User: The target is a STAS/SEC14 domain-containing protein from Hyphomicrobiales.

Target sequence: MIQILSAPDNVAAFHVAGTVTASDYDQMIPAIEEKLSDHEDIGILADLTGFEDMTGDALRRDLEYGLSKLGEFHRFKRAAVISDKQWIKAATEMTGKLFPQVEARVFHENEKSKAMEWVSAVH

Starting antibody Fv: VH: QVQLVQSGAEVKKPGASVKVSCKVSGYSSIGYAIHWVRQAPGKGLEWMGGFFPFIFFPIYAQKFQGRVTMTEDTSTDTAYMELSSLRSEDTAVYYCATYPPFERKSRSDFPWGRGTLVTVSS VL: QSALTQPPSASGSPGQSVTISCTGTSSDIGDDNLVSWYQQHPGKAPKLMIYEDSKRPSGVPDRFSGSKSGNTASLTVSGLQAEDEADYYCSSLALKKFVEVFGTGTKVTVL

Structure prediction before any mutation:
Amino acid sequence: MIQILSAPDNVAAFHVAGTVTASDYDQMIPAIEEKLSDHEDIGILADLTGFEDMTGDALRRDLEYGLSKLGEFHRFKRAAVISDKQWIKAATEMTGKLFPQVEARVFHENEKSKAMEWVSAVH
Amino acid sequence: QVQLVQSGAEVKKPGASVKVSCKVSGYSSIGYAIHWVRQAPGKGLEWMGGFFPFIFFPIYAQKFQGRVTMTEDTSTDTAYMELSSLRSEDTAVYYCATYPPFERKSRSDFPWGRGTLVTVSS
Amino acid sequence: QSALTQPPSASGSPGQSVTISCTGTSSDIGDDNLVSWYQQHPGKAPKLMIYEDSKRPSGVPDRFSGSKSGNTASLTVSGLQAEDEADYYCSSLALKKFVEVFGTGTKVTVL
């Protein structure tokens, strides 16, 4: 389940809870694309504090969307990930090394306001 | 209930390439990270690489860097491992395997494919 | 390259306990590593017995237990049964690099 969070105009923000499905991506992708249509550069905030699992269809949607954006990663200036989970921190750090045009940062689950403030400081 | 069905045995000459397939039944309802592990005759298990959750590209063991390519075809739920510049020491059974998601509580199983024997001989 | 070190063999009588060690450097087995254990019967694919150092998948008997201390991980098989005769491999995932390495394997014999 993905819930769209209230955020500044230049930020797409989501809360992830339980198992993520392909239908959750049907809500998330249009929200991201709307922000991209209105702004040259955006921030992404992902609150993963409730994340437990993903379906195979959700993993496929995630991969397909990411591949479709390979030439546009520079438009995602900052990515804030909220989680205390060790492997999520490790994965975020690895992804930041692979895509240095995106400034990625992990925040503790008690730092949600800091995360929003930091990610919204894009331009 | 999830099954990993691998392609059949192959015989190759040194210098050739091999591409092993791994079809994941039931993938749409339960997401798995697919990794590749090989086992030479009478030897132990050797990790080759695979995909991790939220990491966009496969990660390869250093020993295979430059010779291995791992891909996934999301339209057919099939993972592939291609190994190039084959040598006799690449003779092994090649397994595709599921990896448990980190931070999950328990799941019922984490199946492996039955293995694909690749024989490299001149 | 650097396989994790396991004893080549271990044995016990039915009902006894067997403990298998898996040893590496601090970068192979430590706080930033996740250890798994696999059972492999002859001619079969490996089966996951322990993940995240000490967790059991559903369907794995609780007589299989894992632990990690210092640079050593251990698998203990209590209440040894004939079906436990197999090869056992540890593995360690290094979370800083997302690199995994297997141990050398241990053949367990039930006497």

Reply: All structures and effects on binding discussed here are computed predictions, not measurements.

User: What does HC Ser28Arg do in CDR-H1?

Reply: With each chain numbered sequentially, HC Ser28 grazes the target's Thr55, Gly56 and Asp57. The substitution is predicted to be deleterious. The arginine only brushes Met54, and the pose shifts, gaining some contacts but losing hydrogen bonds to the target's Met54 and Gln86. A long side chain may fit poorly here.

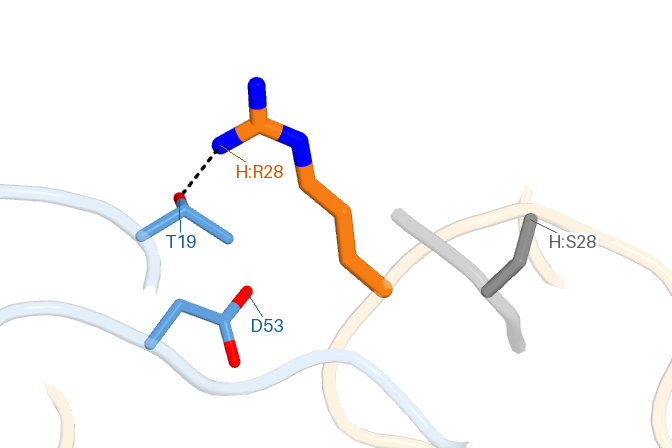
HC Ser28Arg near target Thr19 and Asp53, overlaid on the mutant's pose, with the old side chain gray, the new one orange and target residues blue. Only one of the repeated predictions is pictured each time, with dashes for its possible hydrogen bonds; some don't hold up in repeat predictions, and the text doesn't count them.

User: And HC Glu103Lys in CDR-H3?

Reply: The glutamate lightly touches target Lys85 and Trp87. Computed binding drops sharply, and the mutant cannot be placed reliably. Repulsion between the new positive charge and Lys85 is a plausible cause.

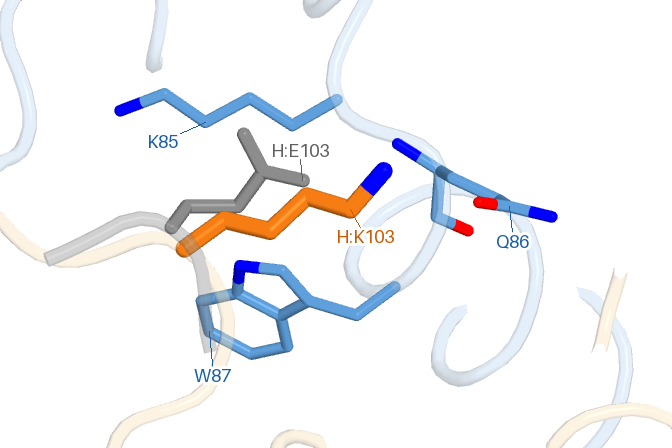
HC Glu103Lys, overlaid on the earlier pose, with target Lys85, Gln86 and Trp87.

User: What about HC Phe57Val in CDR-H2?

Reply: The phenylalanine rests against target Phe99. The modelled interface improves, making this mutant the incumbent. Valine keeps that contact. Elsewhere, HC Phe54 leaves target Phe51, HC Phe51 meets target Leu63, and HC Lys105 gains a salt bridge and a backbone hydrogen bond with target Glu52. The smaller hydrophobe may let the loops settle better.

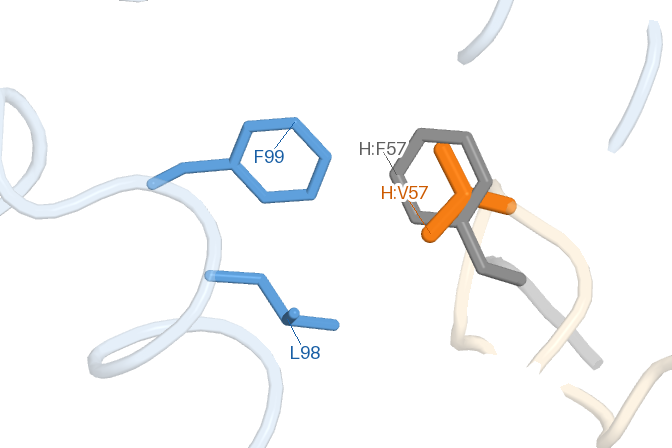
HC Phe57Val with target Leu98 and Phe99.

User: How does HC Ile55Thr fare in the same loop?

Reply: The isoleucine lies against Ala91 and Met94 on a target helix. The mutant scores far below the incumbent, and its placement is uncertain. Threonine is smaller and more polar, which probably suits this greasy surface poorly.

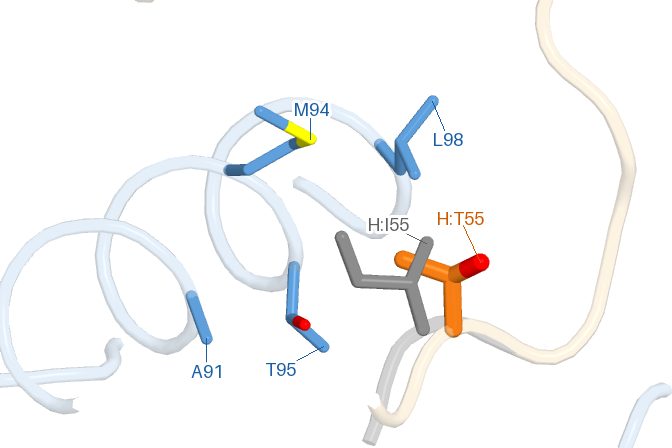
HC Ile55Thr with target Ala91, Met94, Thr95 and Leu98.

User: What happens with HC Ser29Tyr?

Reply: This CDR-H1 serine skims target Met54, Thr55 and Gly56. The substitution is predicted to destabilize the complex greatly. Tyrosine leans on target Asp53, while HC Lys105 loses its hold on Glu52. The ring likely crowds the target loop that CDR-H3 also grips.

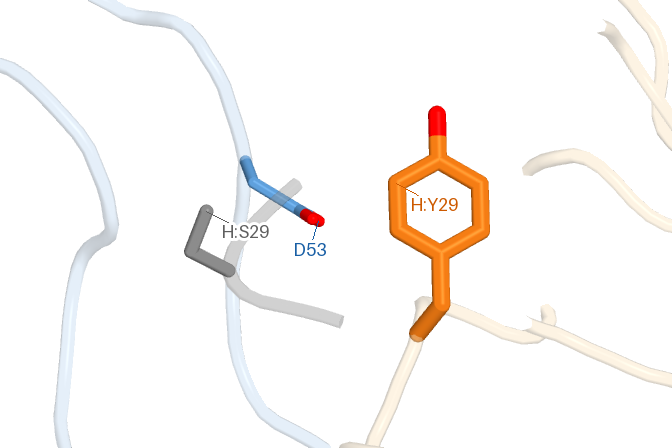
HC Ser29Tyr, overlaid on the mutant's pose, with target Asp53.

User: And HC Phe52Asn?

Reply: This CDR-H2 ring sits against target Trp87. The modelled interface deteriorates severely, leaving no dependable pose. A small polar amide presumably cannot replace the aromatic surface covering the tryptophan.

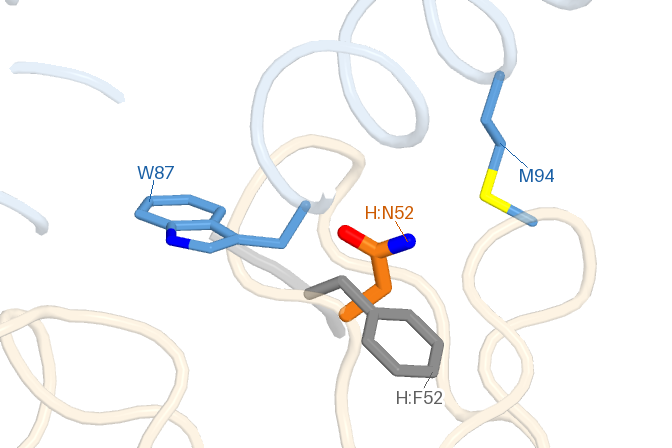
HC Phe52Asn with target Trp87 and Met94.

User: What does LC Leu95Gly do?

Reply: This CDR-L3 leucine nestles against target Gln86, Trp87 and Ala90. Computed binding goes far down, and the binder's position becomes unclear. Glycine removes the side chain that covers this patch and may also loosen the loop.

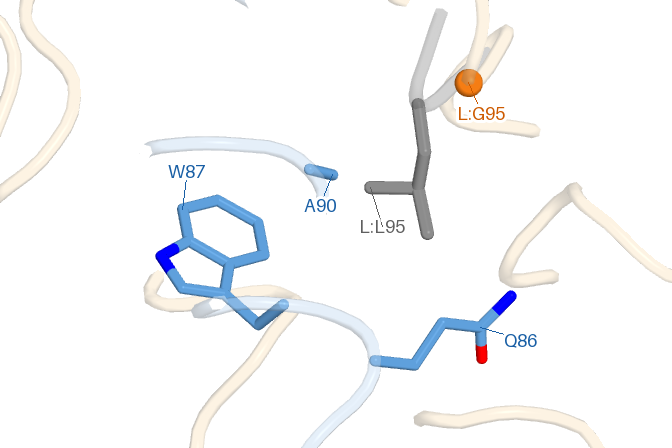
LC Leu95Gly, overlaid on the earlier pose, with target Gln86, Trp87 and Ala90.

User: What about HC Phe56Tyr?

Reply: The CDR-H2 phenylalanine contacts target Asp62, Leu63, Gly66 and Phe73. The substitution is predicted to be beneficial, and the new incumbent carries it alongside HC Val57. Tyrosine preserves that packing and hydrogen-bonds to Asp62, while HC Thr74 replaces HC Phe51 against Leu63. The likely advantage is a hydroxyl that finds an acidic partner without sacrificing the ring.

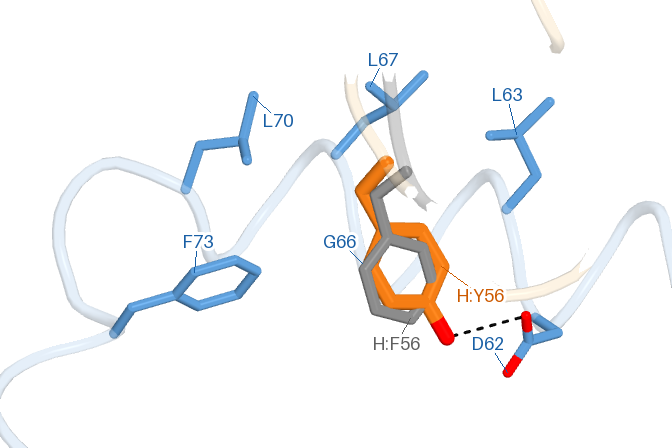
HC Phe56Tyr with target Asp62, Leu63, Gly66, Leu67, Leu70 and Phe73.

User: How does HC Ile30Val compare?

Reply: The CDR-H1 isoleucine makes only glancing contact with target Gly56 and Leu59. The change is predicted to be neutral, so the incumbent stays. Valine still grazes Gly56, and HC Thr74 picks up target Arg60. The missing methyl group apparently contributes little.

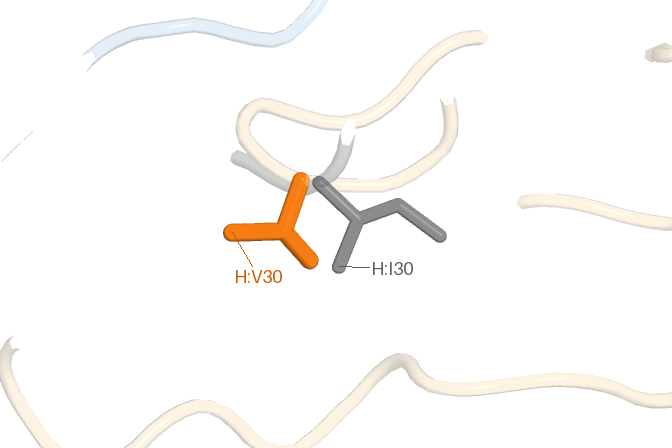
HC Ile30Val, with no target residue close enough to be drawn.

User: And HC Ser106Thr in CDR-H3?

Reply: The serine hydrogen-bonds to target Asp53 through both backbone and side chain. Computed binding is essentially unchanged, and the substitution is not kept. Threonine retains only the backbone bond. New backbone bonds from HC Lys105 to Asp53 and HC Phe54 to Thr95 may offset that loss and some lost packing on Trp87.

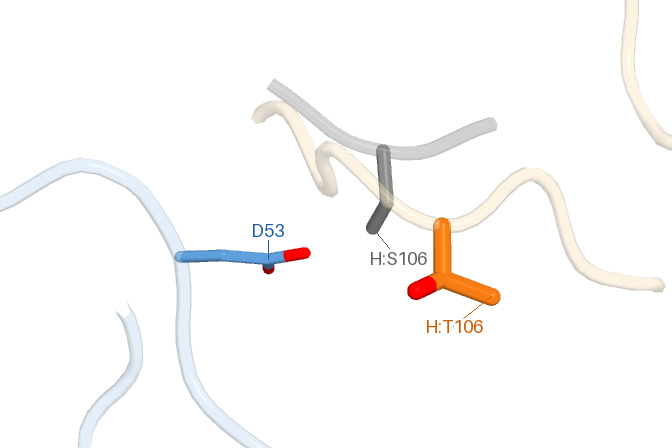
HC Ser106Thr with target Asp53.

User: What happens with LC Phe98Arg?

Reply: This CDR-L3 ring covers target Trp87, Ala90, Ala91 and Met94. The mutant scores far below the incumbent, with no trustworthy binding geometry. Burying a charge on this nonpolar helix face, near target Lys97, is probably costly.

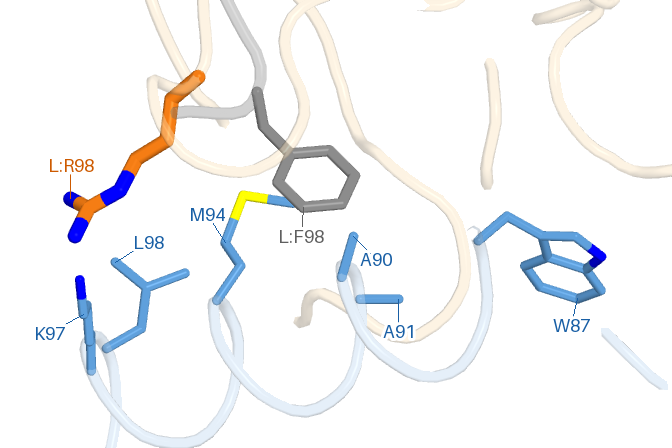
LC Phe98Arg with target Trp87, Ala90, Ala91, Met94, Lys97 and Leu98.

User: What about HC Pro53Leu?

Reply: The CDR-H2 proline touches target Trp87. The modelled interface deteriorates. Leucine keeps Trp87 and reaches Met54 and Leu59, and HC Gly31 gains a backbone bond to Met54, so contacts do not explain the decline. Proline's rigidity may help shape the loop.

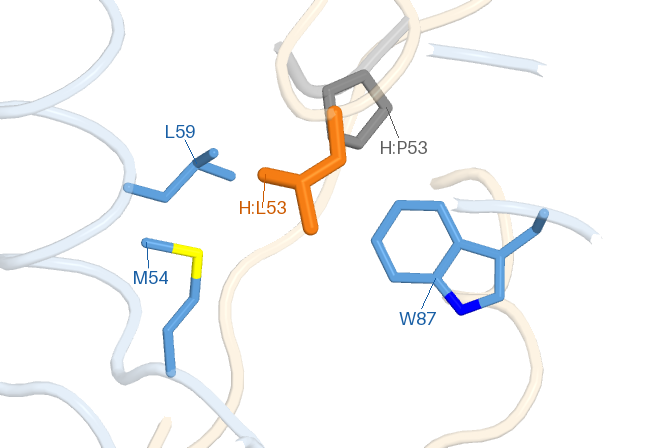
HC Pro53Leu with target Met54, Leu59 and Trp87.

User: And HC Ile55Pro?

Reply: In the incumbent, the isoleucine rests on target Met94. The substitution is predicted to be strongly deleterious. Proline touches Met94 and Leu98, but HC Phe54 and HC Tyr56 both lose target Asp62, including the tyrosine's hydrogen bond. Proline likely distorts the loop. Taken with threonine, this suggests the position needs a sizeable hydrophobe on an ordinary backbone.

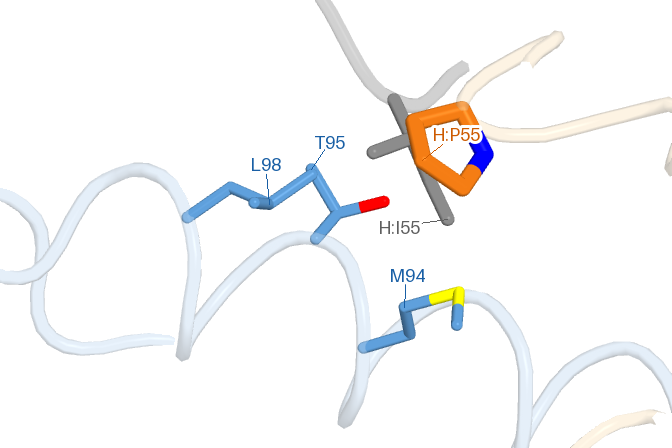
HC Ile55Pro with target Met94, Thr95 and Leu98.

User: What does HC Pro53Phe do?

Reply: It replaces the same proline against target Trp87. Computed binding goes down. The ring contacts Leu59 and Trp87, and CDR-H1 gains contacts, but HC Phe54 loses Asp62, HC Glu72 loses Leu63 and LC Phe98 loses Trp87. As with leucine, extra bulk seems a poor trade for proline's compact rigidity.

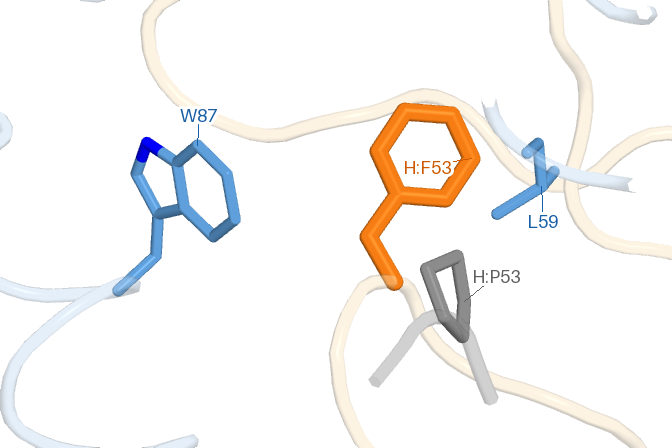
HC Pro53Phe with target Leu59 and Trp87.

User: Which design is best overall?

Reply: The one with HC Phe57Val and HC Phe56Tyr, whose confidently modelled complex scores far above the start.

Its sequence: VH: QVQLVQSGAEVKKPGASVKVSCKVSGYSSIGYAIHWVRQAPGKGLEWMGGFFPFIYVPIYAQKFQGRVTMTEDTSTDTAYMELSSLRSEDTAVYYCATYPPFERKSRSDFPWGRGTLVTVSS VL: QSALTQPPSASGSPGQSVTISCTGTSSDIGDDNLVSWYQQHPGKAPKLMIYEDSKRPSGVPDRFSGSKSGNTASLTVSGLQAEDEADYYCSSLALKKFVEVFGTGTKVTVL

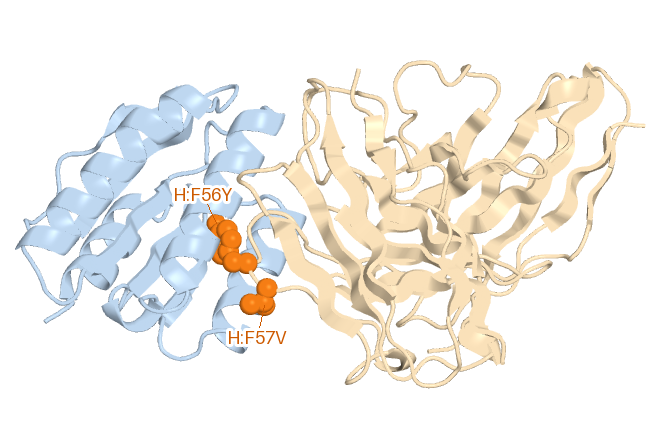
The whole final complex, with the target pale blue, the binder pale orange and the side chains that differ from the start as orange spheres.

User: What does this target want from a binder?

Reply: The predictions favor hydrophobic cover for the target helix bearing Trp87, Ala90 and Met94, supplied by HC Ile55, HC Phe102, LC Leu95 and LC Phe98. They also favor keeping HC Phe52 aromatic and HC Pro53 compact and rigid. HC Phe54 spans target Met54, Leu59, Asp62 and Trp87. Tyrosine is preferred at HC 56, where it bonds to Asp62, and valine at HC 57, against Leu98 and Phe99.

Around this core, the models favor complementary charges: HC Glu103 beside target Lys85, and, though untested by substitution, HC Arg104 with Asp53, HC Lys105 with Glu52 and HC Asp77 with Arg60. HC 30 and HC 106 tolerate the conservative changes tried.

The predictions disfavor bulky replacements at HC 28, 29 and 53, lysine at HC 103, proline at HC 55, and polar, charged or missing side chains over the target's Trp87 helix.